# A nanobody against a Lactiplantibacillus plantarum tyrosine-protein phosphatase

The surface this nanobody covers is a helical stretch near the C-terminal end of the target sequence, together with a loop near its N-terminus. The helix offers small and hydrophobic side chains flanked by polar ones, while the loop carries arginines. The target is a tyrosine-protein phosphatase from Lactiplantibacillus plantarum, possibly just one domain of it.

Target sequence: MEHNRVLRLEHGINFRELGGYENTAGQTIKWQKLLRCGGMSLLTNRDLTYLDNYGLRYDIDLRQANEAEMSPDRYPKNTKYINTSVYPFTDNRRFDRRLKRLIKRMVVDDSFNAQTYAQMVTDSHAVKVWQNLFATLLTNDQPDQSVLFHCAAGKDRTGVAGALIMTALDVPRETIMQDYLLTNAVFMAAEQYGYRYDYYQGQCW

Starting nanobody: QVQLVETGGGLVQPGGSLRLSCTASGFTIRGRIMTWYRQAPGKQRELVAVIVVGTSYPNYTDSVRGRFTISRDNTKNMVYLQMNSLKPEDTAVYYCNVLGTDSWGQGTQVTVSS

A model of the two together, with the target as the first chain:
Amino acid sequence: MEHNRVLRLEHGINFRELGGYENTAGQTIKWQKLLRCGGMSLLTNRDLTYLDNYGLRYDIDLRQANEAEMSPDRYPKNTKYINTSVYPFTDNRRFDRRLKRLIKRMVVDDSFNAQTYAQMVTDSHAVKVWQNLFATLLTNDQPDQSVLFHCAAGKDRTGVAGALIMTALDVPRETIMQDYLLTNAVFMAAEQYGYRYDYYQGQCW
Amino acid sequence: QVQLVETGGGLVQPGGSLRLSCTASGFTIRGRIMTWYRQAPGKQRELVAVIVVGTSYPNYTDSVRGRFTISRDNTKNMVYLQMNSLKPEDTAVYYCNVLGTDSWGQGTQVTVSS
Repeated sequence: MEHNRVLRLEHGINFRELGGYENTAGQTIKWQKLLRCGGMSLLTNRDLTYLDNYGLRYDIDLRQANEAEMSPDRYPKNTKYINTSVYPFTDNRRFDRRLKRLIKRMVVDDSFNAQTYAQMVTDSHAVKVWQNLFATLLTNDQPDQSVLFHCAAGKDRTGVAGALIMTALDVPRETIMQDYLLTNAVFMAAEQYGYRYDYYQGQCW
Repeated sequence: QVQLVETGGGLVQPGGSLRLSCTASGFTIRGRIMTWYRQAPGKQRELVAVIVVGTSYPNYTDSVRGRFTISRDNTKNMVYLQMNSLKPEDTAVYYCNVLGTDSWGQGTQVTVSS
């Protein structure tokens, strides 16, 4: 078995498999079906050939249009590119006064990132993005053909997408958290080469 | 078959030192990124340190930076974690791992207590 969690690409950013994770029923996610990554603008021709042979068929870009324009994805010829931006959030109403007061008391010590994560799963526009992602996943029923979802660093927007997918597959919370946190190890190893998510975007939201 | 065996854990007083070893078999660590993780009771397994074996580049989480040193010996196919200035918060089972694999050993217990 030659399955790698982190794909050995020349210029992949946080480029990972979701295959092999077990759910609570002891079933495993099939390899070569679900991929996650950061930006794809630096992929080499060898990387594209590898990904085409790997079965990459959908590239779901969660970035805003301006991000995608500044750093256009490179993807194999047999891959369908879909840009479905998580940002901007569209709801004008926040929580009601009682709920806002409660959340402020619990979250006031949290970073801005905690609120952004909450909005990713509660905002009406963001929810529609996740519904479209799931529709694409359900359409992709061919064996060994994969859907890749990504943002700039493959951390925040991509991490939420991964958590939602794995939750729907009944993967335990501990496993979902370990997959999310794997980004830290990947970027700590990559620092010697100057590959950081902020290089491509400033920040991954 | 990838196997990782951690040794060198034990009981030490705060401020003490331990050196952990990770013996890899079934593969060569050359060309790999090796990691140390730790898990305290009731907590999630957390990253401690990484080493890019080919370049000998180390990196650490903030909680251990300056106190812990990761290193490797390609000839013996081993990875080490030198732990100095140990604190009770460092008490955990320590695991080595090849970055991006699901292969885990049994780990080695480190207990920092008076």

Nothing here was measured: all structures and effects on binding are computed predictions. Residues are numbered sequentially along each chain, without an antibody numbering scheme. Every mutation is in the binder, and each design is built from and compared with the running best, initially the starting nanobody.

## CDR2 and the helix

What happens when Val50Trp and Asn59Arg in CDR2 are combined with Gly100Tyr in CDR3?

Prediction: The design is expected to be a much weaker binder. Val50 originally rests on the target's Met188 and Ala189, Asn59 hydrogen-bonds to the Met188 backbone and Glu191, and Gly100 forms a backbone hydrogen bond with the target's Arg5. The variant has no reliable placement. Crowding is plausible, since all three side chains grow, but no single mutation can be blamed.

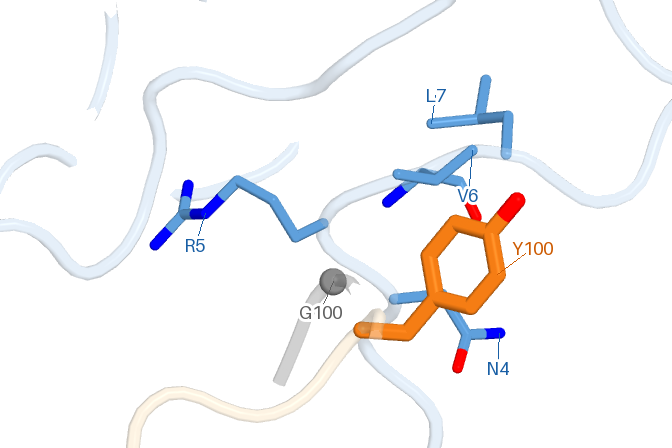
Gly100Tyr beside target Asn4, Arg5, Val6 and Leu7, with the old side chain gray, the new one orange and target residues blue. The close-ups each come from a single predicted structure, whose polar contacts are dashed; the description keeps to bonds found in a majority of the models.

How does Thr55Asp in CDR2 fare?

Prediction: It is predicted to weaken binding greatly. Thr55 both hydrogen-bonds to and leans against the target's Gln192, whereas the variant cannot be placed with confidence. Aspartate lacks threonine's hydroxyl donor and methyl group, so it may serve neither role.

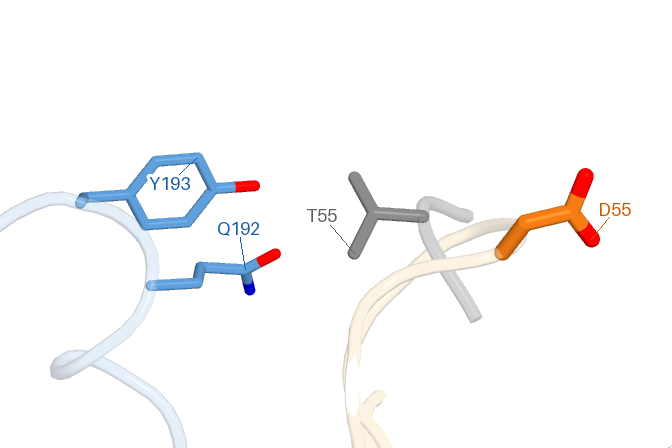
Thr55Asp with target Gln192 and Tyr193.

What does Val52Asn, also in CDR2, do?

Prediction: Expected binding is about the same. Valine's packing against the target's Ala189 and Gln192 gives way to a hydrogen bond with its Tyr193, and the binder's Thr61 now touches target Met188. The gains seem to offset the loss, and the running best is kept.

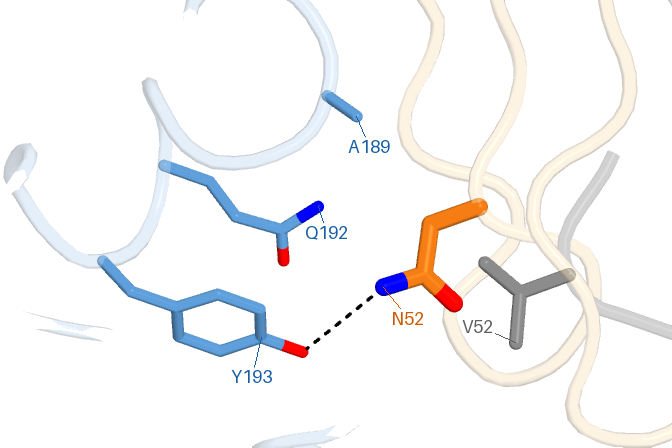
Val52Asn with target Ala189, Gln192 and Tyr193.

What about Arg32Lys in CDR1 together with Val50Ile and Val52Tyr?

Prediction: A much weaker binder is expected. Lysine keeps a positive charge at a position near the target's Arg8, and both valines that touch target Ala189 become larger. No dependable complex emerges. There may be little room over the alanine, though the mutations are not separated.

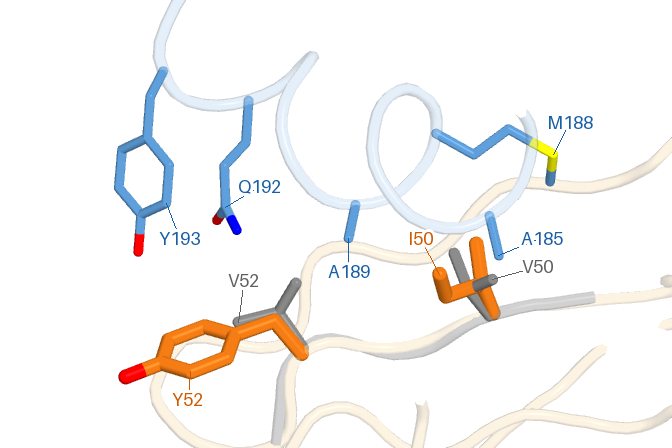
Val52Tyr and Val50Ile with target Ala185, Met188, Ala189, Gln192 and Tyr193.

## Around the arginine-bearing loop

What follows from Arg32Glu alone?

Prediction: This mutation is predicted to weaken binding sharply. The binder's Arg32 lies near the target's Arg8, so reversing its charge might relieve repulsion. Yet the variant finds no convincing position on the target, which the original contacts do not explain.

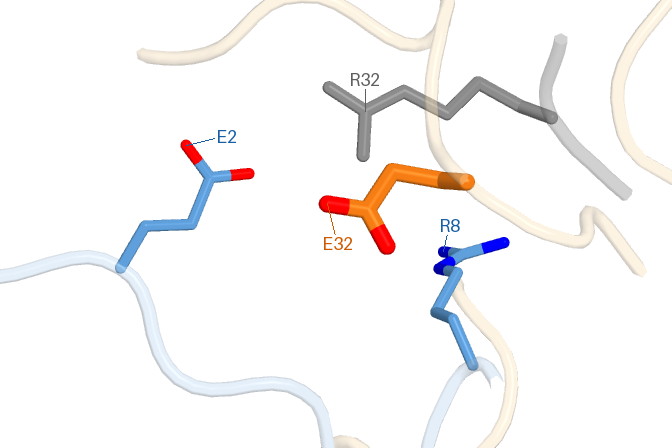
Arg32Glu with target Glu2 and Arg8.

And if Arg32Glu comes with Thr55Ser and, in CDR3, Asp102Thr?

Prediction: The combination is expected to be a far weaker binder. Its placement is uncertain. Threonine cannot reproduce Asp102's salt bridge with the target's Arg5, and serine lacks the methyl group of Thr55 beside target Gln192. Arg32Glu alone already brings a large drop, however, so the cost of the others is unknown.

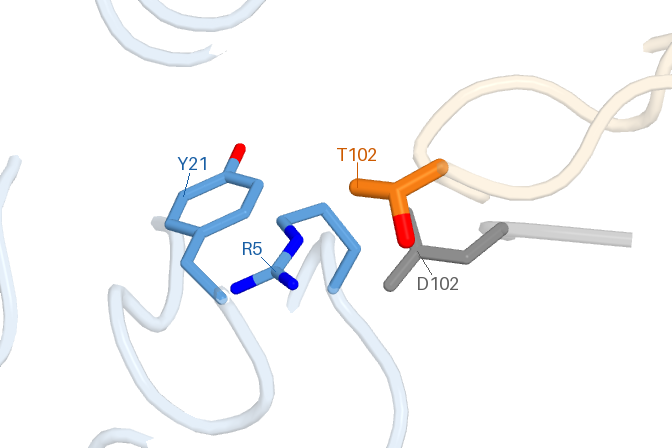
Asp102Thr with target Arg5 and Tyr21.

What is the effect of Leu99Ile in CDR3?

Prediction: It is predicted to weaken binding substantially. Leu99 sits against the target's Ala185 and Val186. Isoleucine is similarly hydrophobic but branches nearer the backbone, and the variant yields no trustworthy complex. Its shape may suit this version of the binder poorly.

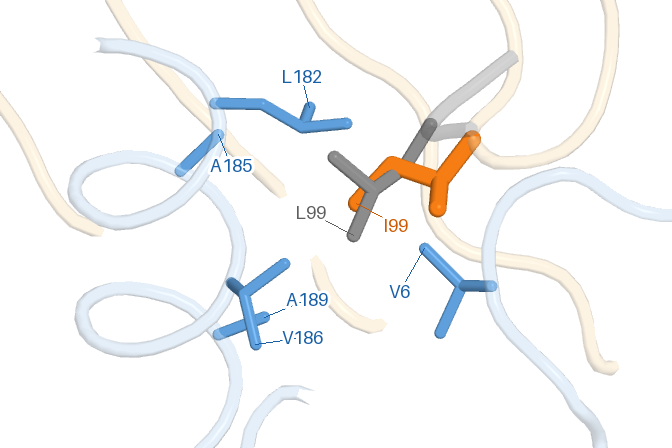
Leu99Ile with target Val6, Leu182, Ala185, Val186 and Ala189.

## Loop positions beside the contact surface

How does the binder respond to Arg30Ser in CDR1?

Prediction: The result is expected to be a much weaker binder. Arg30 has no steady contact with the target, yet the serine variant loses a well-defined binding position. Contacts give no explanation, although an effect on loop shape is possible.

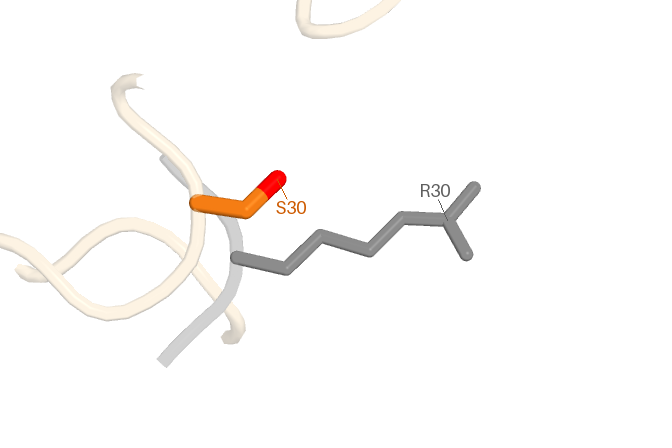
Arg30Ser, with no target residue close enough to draw.

How does it respond to Ser56Gly in CDR2?

Prediction: The design is expected to be a stronger binder, and becomes the running best. Neither serine nor glycine steadily touches the target. The binder's Thr61 gains contact with target Met188, but that also happens with Val52Asn, without a net benefit. Glycine may let the backbone between binder Thr55 and Tyr57 turn more easily.

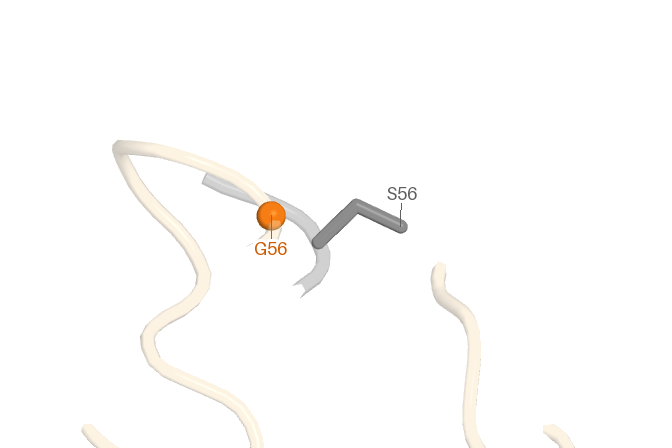
Ser56Gly, with no target residue close enough to draw.

## CDR1 and CDR3

With Gly56 in place, what does Arg32Glu do?

Prediction: Predicted binding is essentially unchanged. Glu32 forms a salt bridge with the target's Arg8, replacing a pairing of like charges. An exposed salt bridge may barely repay the cost of shedding water. The running best stands, but the contrast with the earlier Arg32Glu design shows how much the rest of the binder matters.

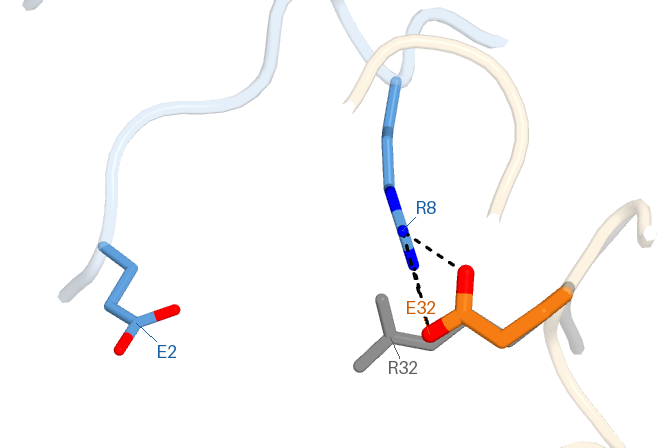
Arg32Glu with target Glu2 and Arg8.

What if Arg32Glu is joined by Leu99Ile and Thr101Gly in CDR3?

Prediction: Together they are predicted to strengthen binding greatly, and all three enter the running best. Glu32 pairs with the target's Arg8, while Ile99 keeps leucine's contacts with target Ala185 and Val186 and also reaches Val6, linking helix and loop. Position 101 has no steady contact before or after. Glycine there or at 56 may help isoleucine fit, but no single mutation can take the credit.

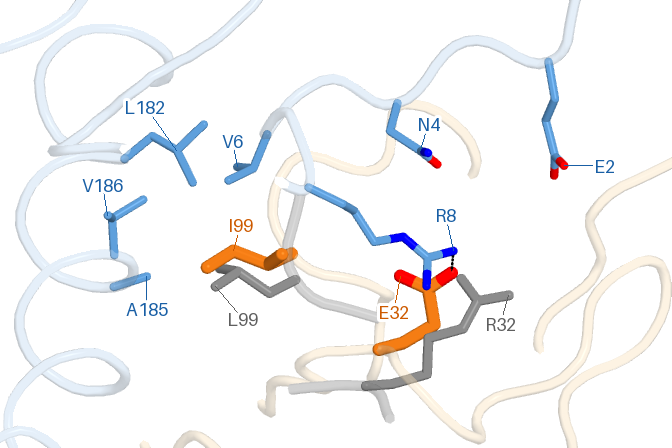
Leu99Ile and Arg32Glu with target Glu2, Asn4, Val6, Arg8, Leu182, Ala185 and Val186.

## The helix from Met188 to Gln192

What comes of Val50Tyr, Tyr57Gln and Asn59Tyr, all in CDR2?

Prediction: These mutations are predicted to weaken binding severely. In the running best, Val50 covers the target's Ala185, Met188 and Ala189, Tyr57 lies against its Glu191 and Gln192, and Asn59 hydrogen-bonds to the Met188 backbone and Glu191. The variant has no settled position, perhaps because two rings crowd the helix while another is removed.

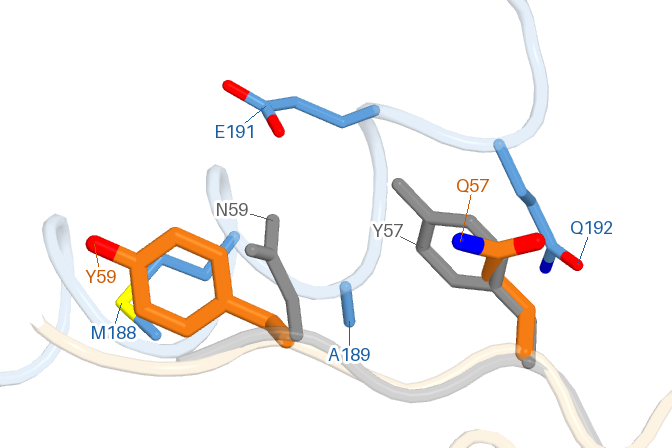
Asn59Tyr and Tyr57Gln with target Met188, Ala189, Glu191 and Gln192.

How do Glu32Arg and Ile33Leu in CDR1 fare alongside Asn59Val?

Prediction: The design is expected to be a far weaker binder. No reliable complex is found. Arginine gives up the salt bridge to target Arg8, leucine reshapes the side chain touching target Ala189, and valine cannot make asparagine's side-chain hydrogen bonds. Earlier designs accommodate Arg32, which casts suspicion on the other two without isolating either.

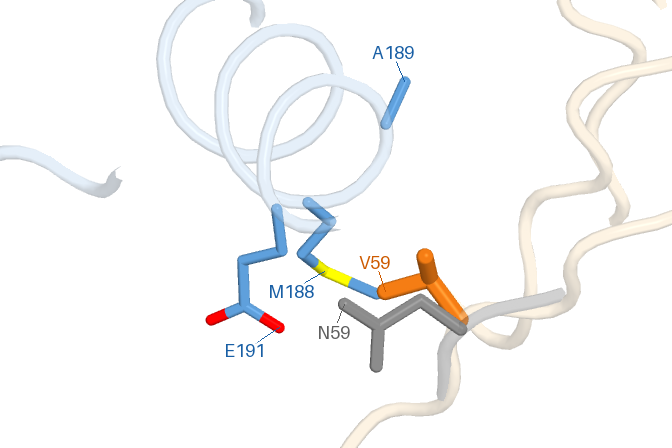
Asn59Val with target Met188, Ala189 and Glu191.

What about Thr55Ser, Tyr57Trp and Asp102Gly?

Prediction: A much weaker binder is expected, with no confidently modelled complex. Serine could in principle keep Thr55's hydrogen bond to the target's Gln192, but tryptophan enlarges the ring against target Glu191 and Gln192, and glycine removes the salt bridge to target Arg5. Any of them could contribute.

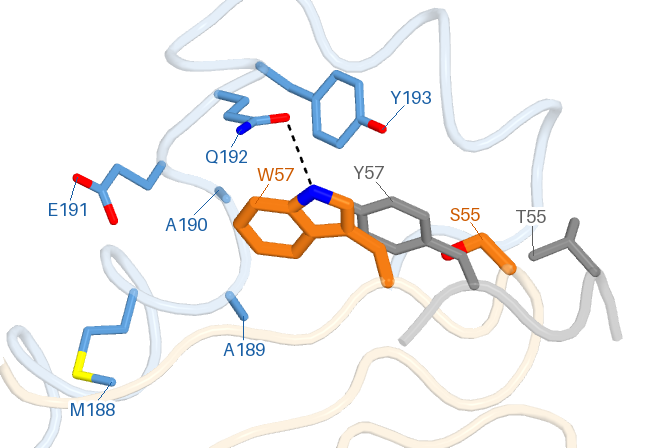
Tyr57Trp and Thr55Ser with target Met188, Ala189, Ala190, Glu191, Gln192 and Tyr193.

## Positions 57 and 99 and their neighbors

What happens with Tyr57Ile, Ile99Leu and Gly100Trp?

Prediction: The set is predicted to weaken binding drastically. The variant's position is unresolved. It loses the ring against target Glu191 and Gln192 and restores the leucine that earlier lacked contact with target Val6. Tryptophan may also crowd the spot where the binder's backbone hydrogen-bonds to target Arg5, as tyrosine may have done before.

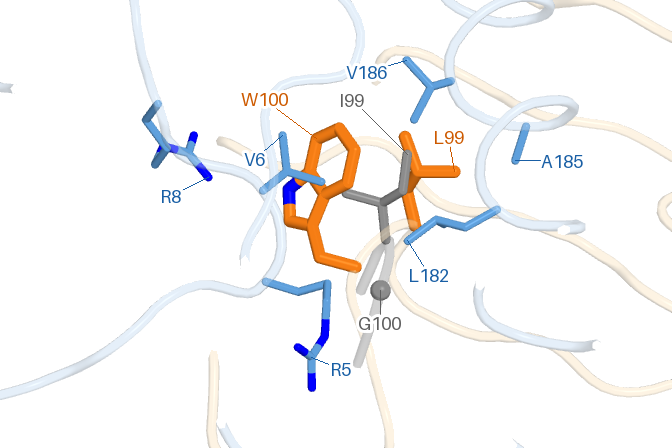
Ile99Leu and Gly100Trp with target Arg5, Val6, Arg8, Leu182, Ala185 and Val186.

What results from Gly31Leu in CDR1 with Tyr57Glu and Ile99Leu?

Prediction: This is expected to be a much weaker binder. Gly31 only grazes the target's Arg8, and leucine adds bulk there. Glutamate brings negative charge near target Glu191, while the reversion at 99 may forfeit contact with target Val6. Without a credible complex, these remain possibilities.

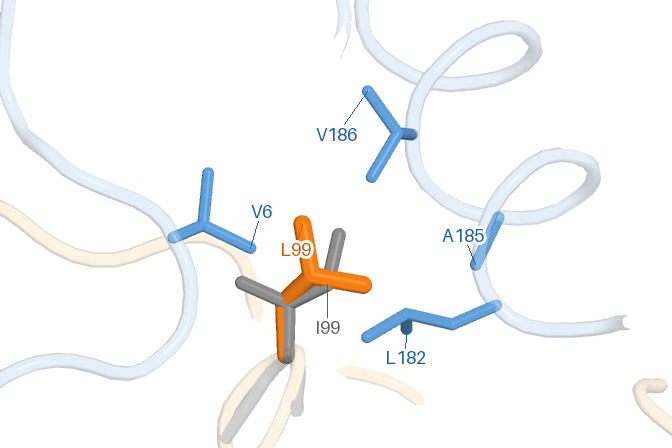
Ile99Leu with target Val6, Leu182, Ala185 and Val186.

How do Asn59Trp, Ile99Glu and Asp102Tyr combine?

Prediction: They are predicted to weaken binding heavily. The variant cannot be placed reliably. Tryptophan replaces the compact amide bonded to target Met188 and Glu191, glutamate puts a charge against hydrophobic target Val6, Ala185 and Val186, and tyrosine removes the charge paired with target Arg5. Each looks unfavorable, but their shares are unknown.

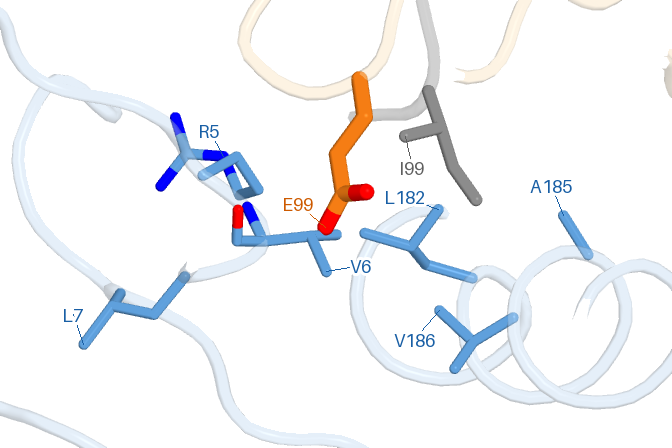
Ile99Glu with target Arg5, Val6, Leu7, Leu182, Ala185 and Val186.

What does Tyr57Glu do by itself?

Prediction: The design is expected to be a far weaker binder. Tyrosine's packing on the target's Glu191 and Gln192 is replaced by glutamate touching its Tyr193, and the binder's Val52 loses target Ala189. Losing the ring, possibly with repulsion from Glu191, appears to unsettle CDR2. This mutation could account for the drop in the earlier combination containing it.

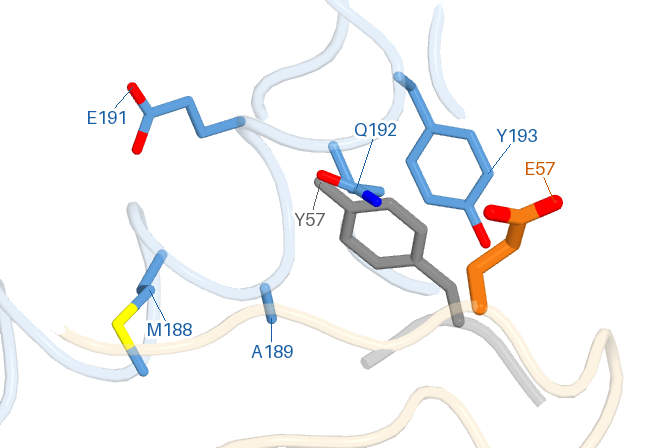
Tyr57Glu with target Met188, Ala189, Glu191, Gln192 and Tyr193.

## The complex as a whole

The best design overall carries Arg32Glu, Ser56Gly, Leu99Ile and Thr101Gly. It is expected to be a much stronger binder than the starting nanobody, and its interface is modelled with confidence.

Final nanobody: QVQLVETGGGLVQPGGSLRLSCTASGFTIRGEIMTWYRQAPGKQRELVAVIVVGTGYPNYTDSVRGRFTISRDNTKNMVYLQMNSLKPEDTAVYYCNVIGGDSWGQGTQVTVSS

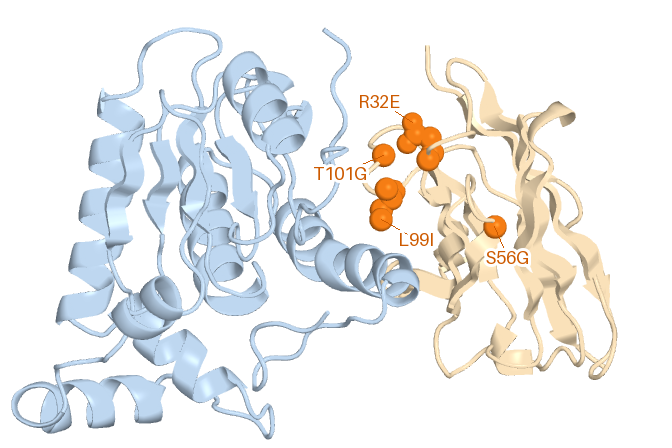
The whole final complex, with the target pale blue, the binder pale orange and side chains that differ from the start shown as orange spheres.

## What this target wants from a binder

The predictions favor compact hydrophobic side chains over the target's Ala185, Met188 and Ala189, supplied by binder Ile33, Leu47, Val50 and Val52, with Thr61 alongside. Position 52 also tolerates asparagine. Toward target Glu191 and Gln192, they favor the ring of Tyr57 and the small hydrogen-bonding side chains of Thr55 and Asn59.

At the target's loop, the favored arrangement has binder Ile99 bridging Val6 and the helix, the Gly100 backbone bonded to Arg5, and Asp102 and Glu32 paired with Arg5 and Arg8 respectively. Glu32 and Ile99 are favored only in company with glycines at 56 and 101, as each alone is predicted to weaken the starting nanobody.

The predictions argue against Asp55, Glu57 and Ser30. Bulky residues at 50, 59 and 100 and the loss of Asp102 also look unfavorable, though that evidence comes only from combined mutations.